Scientist: The target is a flagellar FlaF family protein from Haematospirillum. Its sequence is MSARTLSETCEGEALALFLVSDAISLAEEKGDQALMDAAIEKNLDIWLTVKAHCITGSTIFPQHIRNNLMALADYVSRETALIMQGNGGNRSRSLAAINLQIAEGLLESVRNSEVSNDNALENSEKEMHGTLEDSAVH

The starting design, a 68-residue minibinder, is MSKERKKELVEEFTAVLEAGDEKALEKLFEKNKEEIEEELGPDFSDSEFTPEELQAFVSFFVEYLKHN

The two are predicted to dock like this:
Amino acid sequence: MSARTLSETCEGEALALFLVSDAISLAEEKGDQALMDAAIEKNLDIWLTVKAHCITGSTIFPQHIRNNLMALADYVSRETALIMQGNGGNRSRSLAAINLQIAEGLLESVRNSEVSNDNALENSEKEMHGTLEDSAVH
Amino acid sequence: MSKERKKELVEEFTAVLEAGDEKALEKLFEKNKEEIEEELGPDFSDSEFTPEELQAFVSFFVEYLKHN
Repeated sequence: MSARTLSETCEGEALALFLVSDAISLAEEKGDQALMDAAIEKNLDIWLTVKAHCITGSTIFPQHIRNNLMALADYVSRETALIMQGNGGNRSRSLAAINLQIAEGLLESVRNSEVSNDNALENSEKEMHGTLEDSAVH
Repeated sequence: MSKERKKELVEEFTAVLEAGDEKALEKLFEKNKEEIEEELGPDFSDSEFTPEELQAFVSFFVEYLKHN
């Protein structure tokens, strides 16, 4: 699978995580267990897909990030089972929050990868035109 | 959260993550839990992370702070 196709897959996963996070939050606000069950089942499906890509290496991420994503997928699986058993508490809010954090991290990683490729040429041109790159160095 | 506070958290969490000290990581997370929840929104009071899961969560949170 090409690097561009892997980046598009990661963007799709991030969007799916955002959308299901909203669905979880809505179900919690309404107190609607059927909506909650549907949302957390979809959430688990997304996370299991992410985990599968990490296991097979069908992702843009290095091994340590893949290990972290697989650990979080295990957490999601455990929390989902508890919610479906009626042990919800704040668990659904925690799932929604993790989705948002991870989705933002996935998009940032994709954006940095694509920007690095394109901006490697563009940054060289900017450095030749006397940009303030050294003032922006950390 | 201020840029200065984010930098402090990034430095402290990174040092603990590199040390691999699971107990220190848990203590540092608990001390900063309110600020983490304020930044991310949700309440983690019912969540029970294994040491590996907490390491994963904090690793992503540190990257989040560096870019946000």

What is the site like?

Colleague: It is mostly helical. The target offers hydrophobic L69, L72, Y75, I98 and I102, alongside polar and charged R78, N90, S94, Q101 and E104. The binder meets them with a loop and its third helix. All the structures and binding effects here come from computation, not experiment.

Scientist: What does E48->M/Y64->F do to the binder?

Colleague: Predicted binding is about unchanged, so the starting sequence remains the working design. Loop position 48 hydrogen-bonds to target R78 through its backbone, which methionine also does. In helix 3, the ring at 64 loses its hydroxyl and shifts from target E104 to Q101. Elsewhere, contacts with target S94, A97 and I98 are lost.

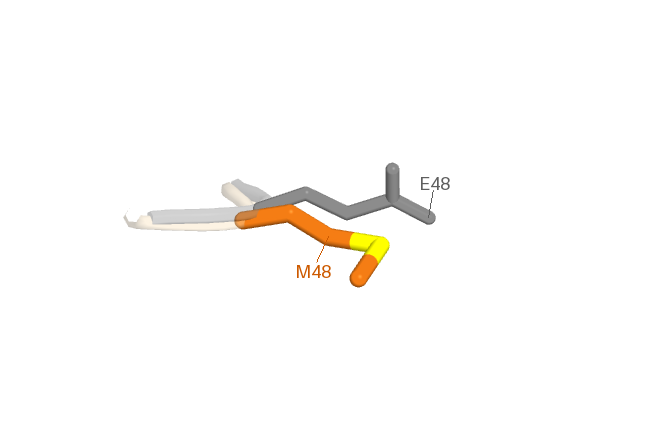
E48->M, with the old side chain gray and the new one orange; target residues are blue in close-ups, though none is near enough here. In every panel, a dashed line is a polar contact in that particular model; the discussion ignores those that don't recur across predictions.

Scientist: And D46->G/S47->E, in the loop?

Colleague: That design is predicted to bind much more weakly. D46 hydrogen-bonds to the backbone of target N90, and S47 to target Y75 and S94, whereas the variant cannot be placed reliably. Glycine may loosen the loop, or glutamate may be too long for serine's spot.

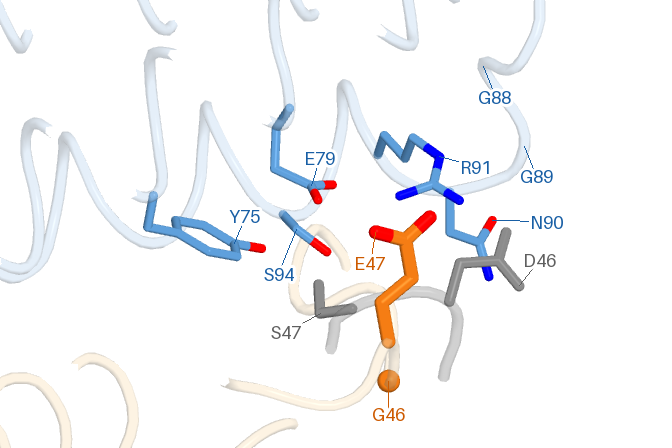
D46->G/S47->E overlaid on the earlier pose, near target Y75, N90 and S94.

Scientist: What about A56->Q, in helix 3?

Colleague: The modelled interface deteriorates sharply. Alanine's methyl group rests against target N68 and L72. Glutamine yields no dependable pose, plausibly because there is little room.

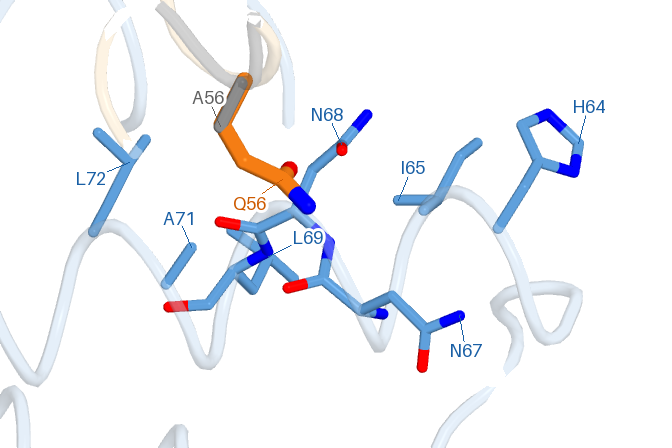
A56->Q overlaid on the earlier pose, near target N68, A71 and L72.

Scientist: How does E53->M fare?

Colleague: It is predicted to bind more weakly. From helix 3, E53 lies against target A71 and Y75 and forms a salt bridge with R78. Methionine's placement is uncertain, but it cannot supply that charge.

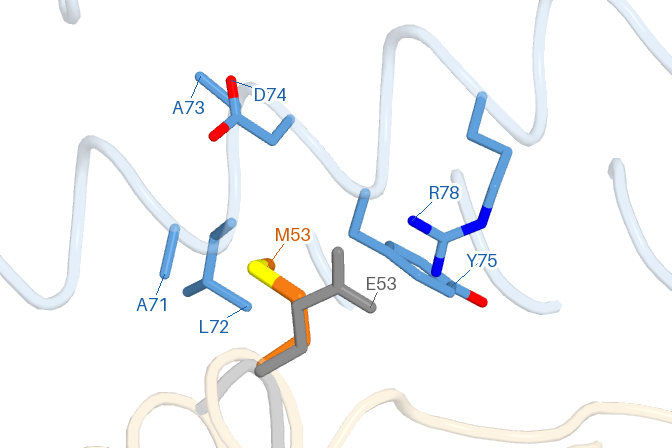
E53->M overlaid on the earlier pose, beside target A71, Y75 and R78.

Scientist: And P42->E/S47->D?

Colleague: Much weaker binding is predicted, with no settled pose. In the loop, P42 touches target R93 and A97, while S47 bonds to target Y75 and S94. Losing proline's rigidity or serine's hydroxyl could matter, as could the added negative charge.

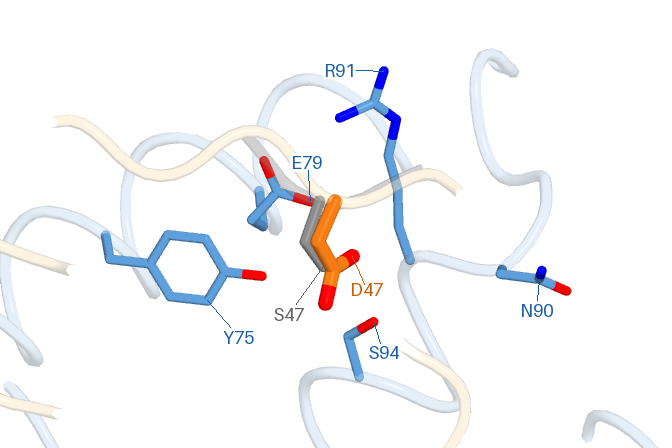
S47->D overlaid on the earlier pose, near target Y75, E79 and S94.

Scientist: What happens with F49->Y?

Colleague: The modelled interface deteriorates greatly. This loop phenylalanine nestles against target Y75 and I98. Tyrosine's contacts are unresolved, but its hydroxyl may be costly to bury there.

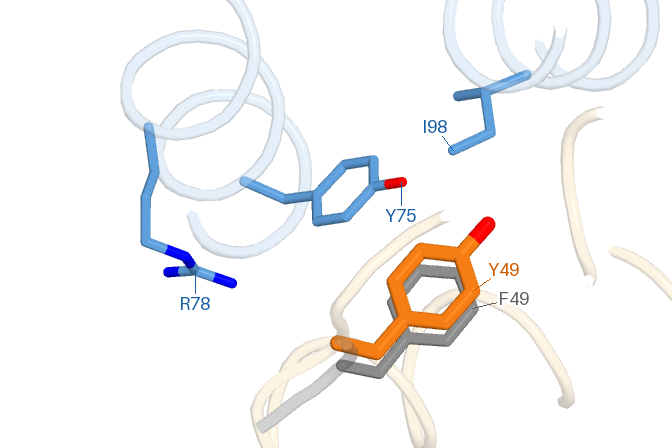
F49->Y overlaid on the earlier pose, with target Y75, R78 and I98.

Scientist: And F44->W, also in the loop?

Colleague: It is predicted to bind far more weakly. F44 lies over the small target residues S94 and A97. No reliable arrangement emerges with tryptophan, whose larger ring may not fit.

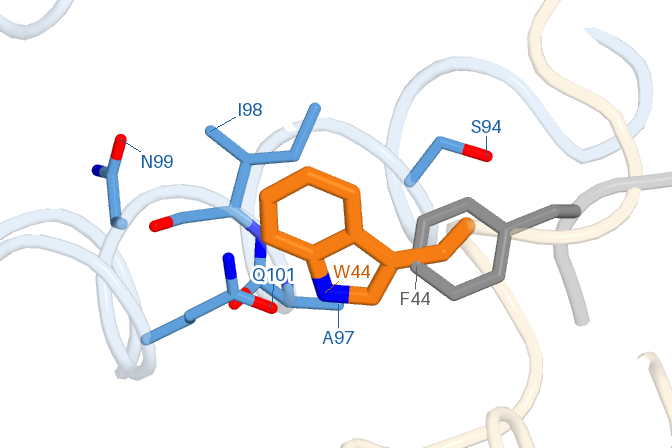
F44->W overlaid on the earlier pose, near target S94, A97 and I98.

Scientist: What about F44->E/Y64->R?

Colleague: The modelled interface deteriorates badly, leaving the binder's position unclear. Charged chains replace the rings that meet target S94 and A97, and E104, respectively. Arginine could in principle pair with E104, but neither swap can be judged separately.

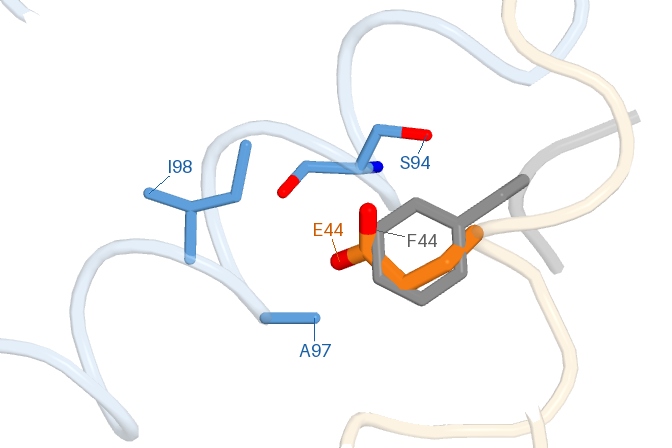
F44->E with target S94, A97 and I98.

Scientist: How about F57->Q/H67->R, both in helix 3?

Colleague: Predicted binding is much weaker. F57 presses against target I98 and Q101, and H67 against target E108. The new contacts cannot be trusted. Lost hydrophobic cover over I98 is one possible cause, though arginine may contribute.

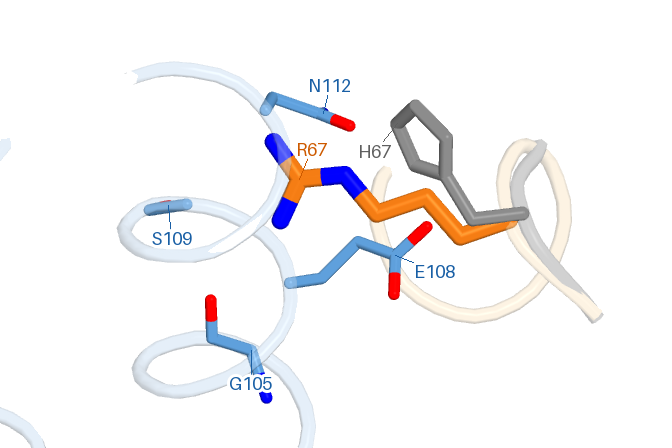
H67->R overlaid on the earlier pose, near target G105 and E108.

Scientist: What does E53->Q do?

Colleague: That design is predicted to bind far more weakly, and its pose is uncertain. Glutamine keeps glutamate's shape without its charge. Together with the methionine result, this suggests that the salt bridge to target R78 matters.

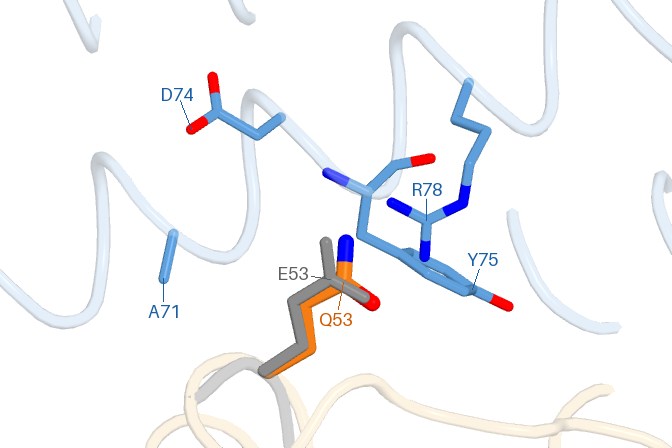
E53->Q overlaid on the earlier pose, beside target Y75 and R78.

Scientist: And P42->K/F44->L?

Colleague: The modelled interface deteriorates steeply. The original pair covers target R93, S94 and A97, while the new pair has no clear placement. Lysine might be repelled by R93, and leucine might substitute poorly for a flat ring.

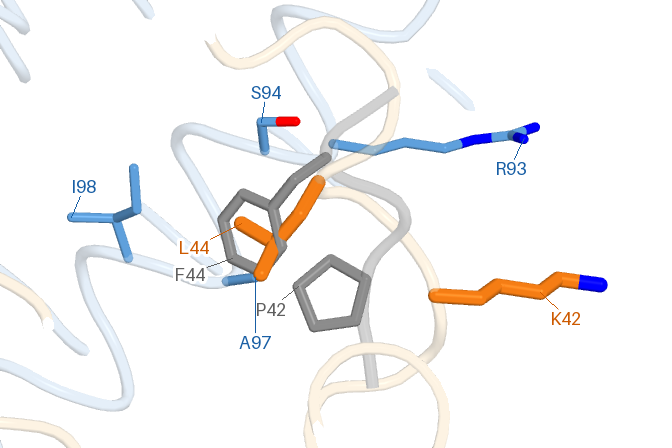
P42->K/F44->L with target R93, S94, A97 and I98.

Scientist: What about F44->Q?

Colleague: Weaker binding is predicted. The ring against target S94 and A97 gives way to a flexible polar chain whose contacts are undetermined. Lost nonpolar packing is a likely cost.

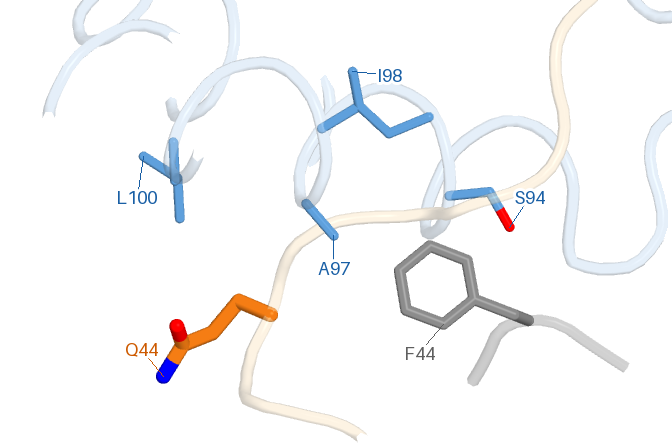
F44->Q overlaid on the earlier pose, near target S94 and A97.

Scientist: And F44->P?

Colleague: It is predicted to bind much more weakly, without a trustworthy pose. Proline removes the ring from target S94 and A97 and constrains the backbone. Since tryptophan and glutamine also lose ground, phenylalanine's particular size and shape seem to suit this spot.

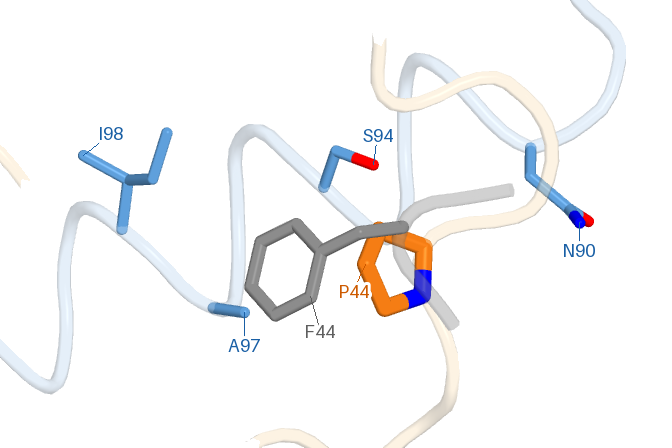
F44->P overlaid on the earlier pose, near target N90, S94 and A97.

Scientist: How does F49->H fare?

Colleague: The modelled interface deteriorates severely. Histidine offers a smaller, more polar ring where phenylalanine meets target Y75 and I98, and the complex becomes ill-defined. As with tyrosine, polarity appears unwelcome here.

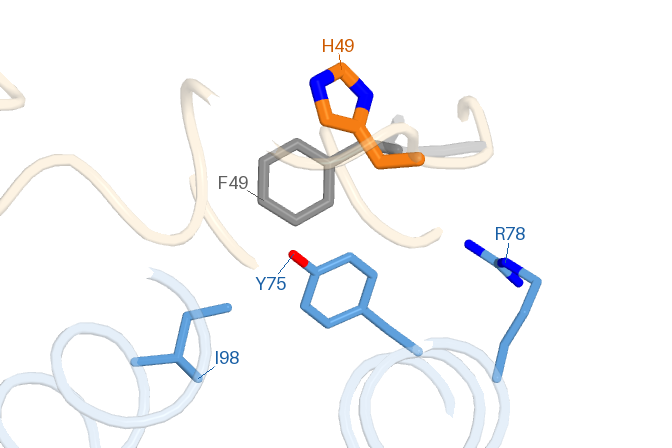
F49->H overlaid on the earlier pose, with target Y75, R78 and I98.

Scientist: What about L40->H/F60->I?

Colleague: Far weaker binding is predicted, and the binder cannot be positioned with confidence. L40, in helix 2, only grazes target Q101. F60, in helix 3, sits among target N68, L69, L72 and I102. Either swap could be responsible.

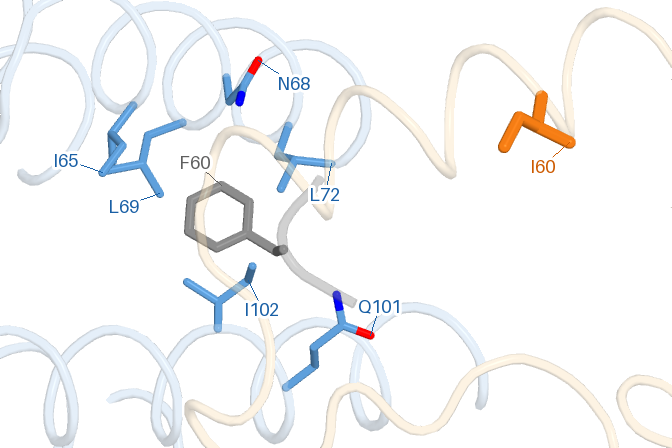
F60->I overlaid on the earlier pose, among target N68, L69, L72 and I102.

Scientist: And F60->I alone?

Colleague: It is predicted to bind more weakly. Its pose is doubtful, but isoleucine probably cannot fill the space the ring occupies between target L69, L72 and I102. The milder loss suggests that histidine at binder position 40 adds its own cost in the pair.

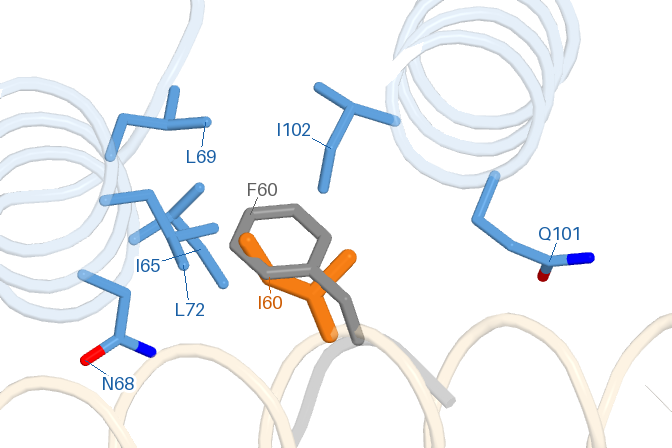
F60->I with target N68, L69, L72 and I102.

Scientist: What does N68->Q do, at the binder's own C-terminus?

Colleague: It is predicted to bind more tightly and becomes the working design. Asparagine hardly reaches target E104, whereas glutamine hydrogen-bonds to it. The extra methylene presumably brings the amide within range.

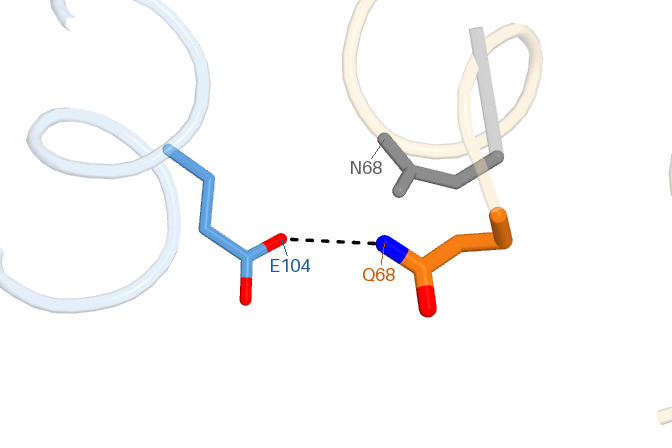
Binder N68->Q with target E104.

Scientist: And L40->T on that background?

Colleague: The modelled interface improves, so the working design takes this swap too. Leucine only brushes target A97 and Q101, while threonine settles against Q101. Binder P42 gains contact with target I98, and F60 with target G105 and L106. In exchange, F44 loses target S94, F57 loses target I98, and D46 loses its bond to target N90. A small side chain may let the binder reseat itself in a way that leucine or histidine would not.

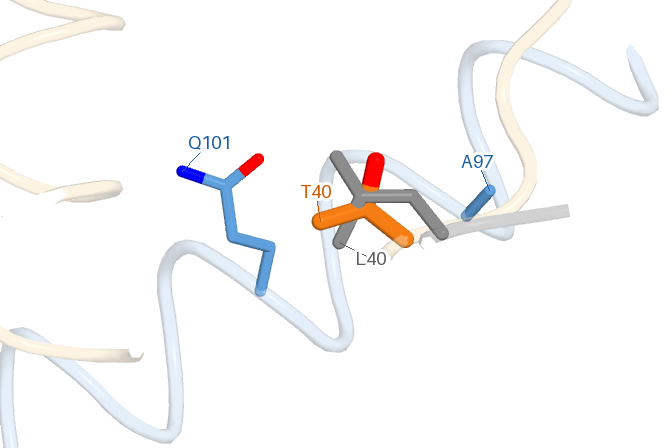
L40->T with target A97 and Q101.

Scientist: What about adding P42->A/Y64->F?

Colleague: Tighter binding is predicted, and both swaps are kept. In the working design, P42 touches target S94, A97 and I98, but alanine keeps only S94. Y64 touches target Q101 and E104, but phenylalanine keeps only E104. Binder F44 regains target S94 and F57 regains target I98, while F60 loses target L106 and E63 loses target G105. These contacts don't clearly explain the gain, and neither swap can take the credit alone.

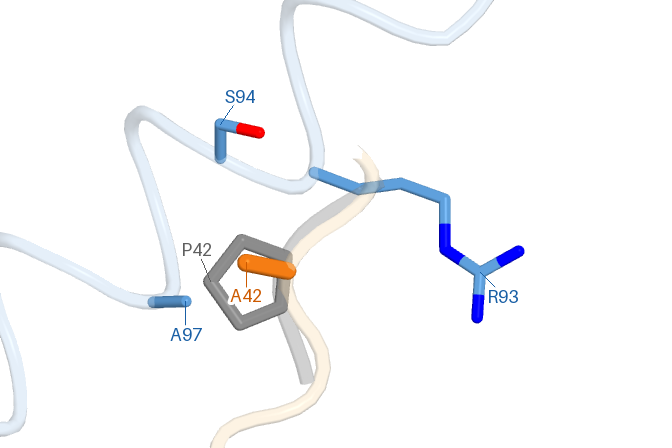
P42->A, with the old binder overlaid on the new pose, near target R93, S94 and A97.

Scientist: Which design is best overall?

Colleague: The one carrying L40->T/P42->A/Y64->F/N68->Q, which is predicted to bind far more tightly than the start and has a confidently modelled interface. Its sequence is MSKERKKELVEEFTAVLEAGDEKALEKLFEKNKEEIEEETGADFSDSEFTPEELQAFVSFFVEFLKHQ

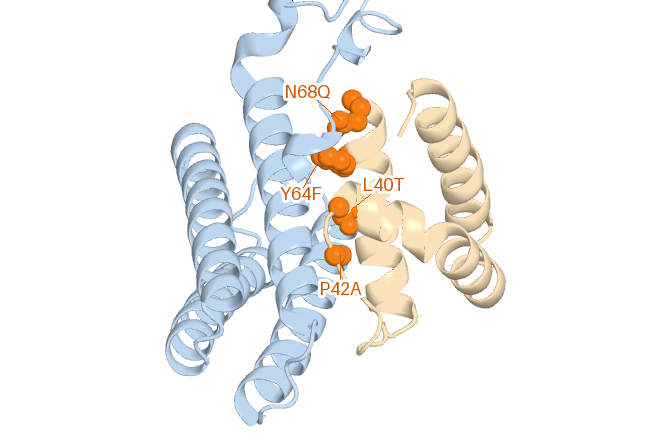
The final complex, with the target pale blue, the binder pale orange and the side chains changed from the start as orange spheres.

Scientist: So what does this target want from a binder?

Colleague: The predictions favor phenylalanine at binder positions 44, 49 and 60, against target S94, Y75 and the L69, L72 and I102 patch, respectively. They also favor a negative charge at 53, facing target R78, and a small side chain at 56. Binder D46, S47 and F57 look worth keeping, though they change only in paired swaps.

The predicted gains come around that core: compact threonine at 40, alanine at 42 together with phenylalanine at 64, and glutamine at 68, although its bond to target E104 is absent from the final model. The things to avoid are resizing the core rings or making them polar, neutralizing 53 and crowding 56.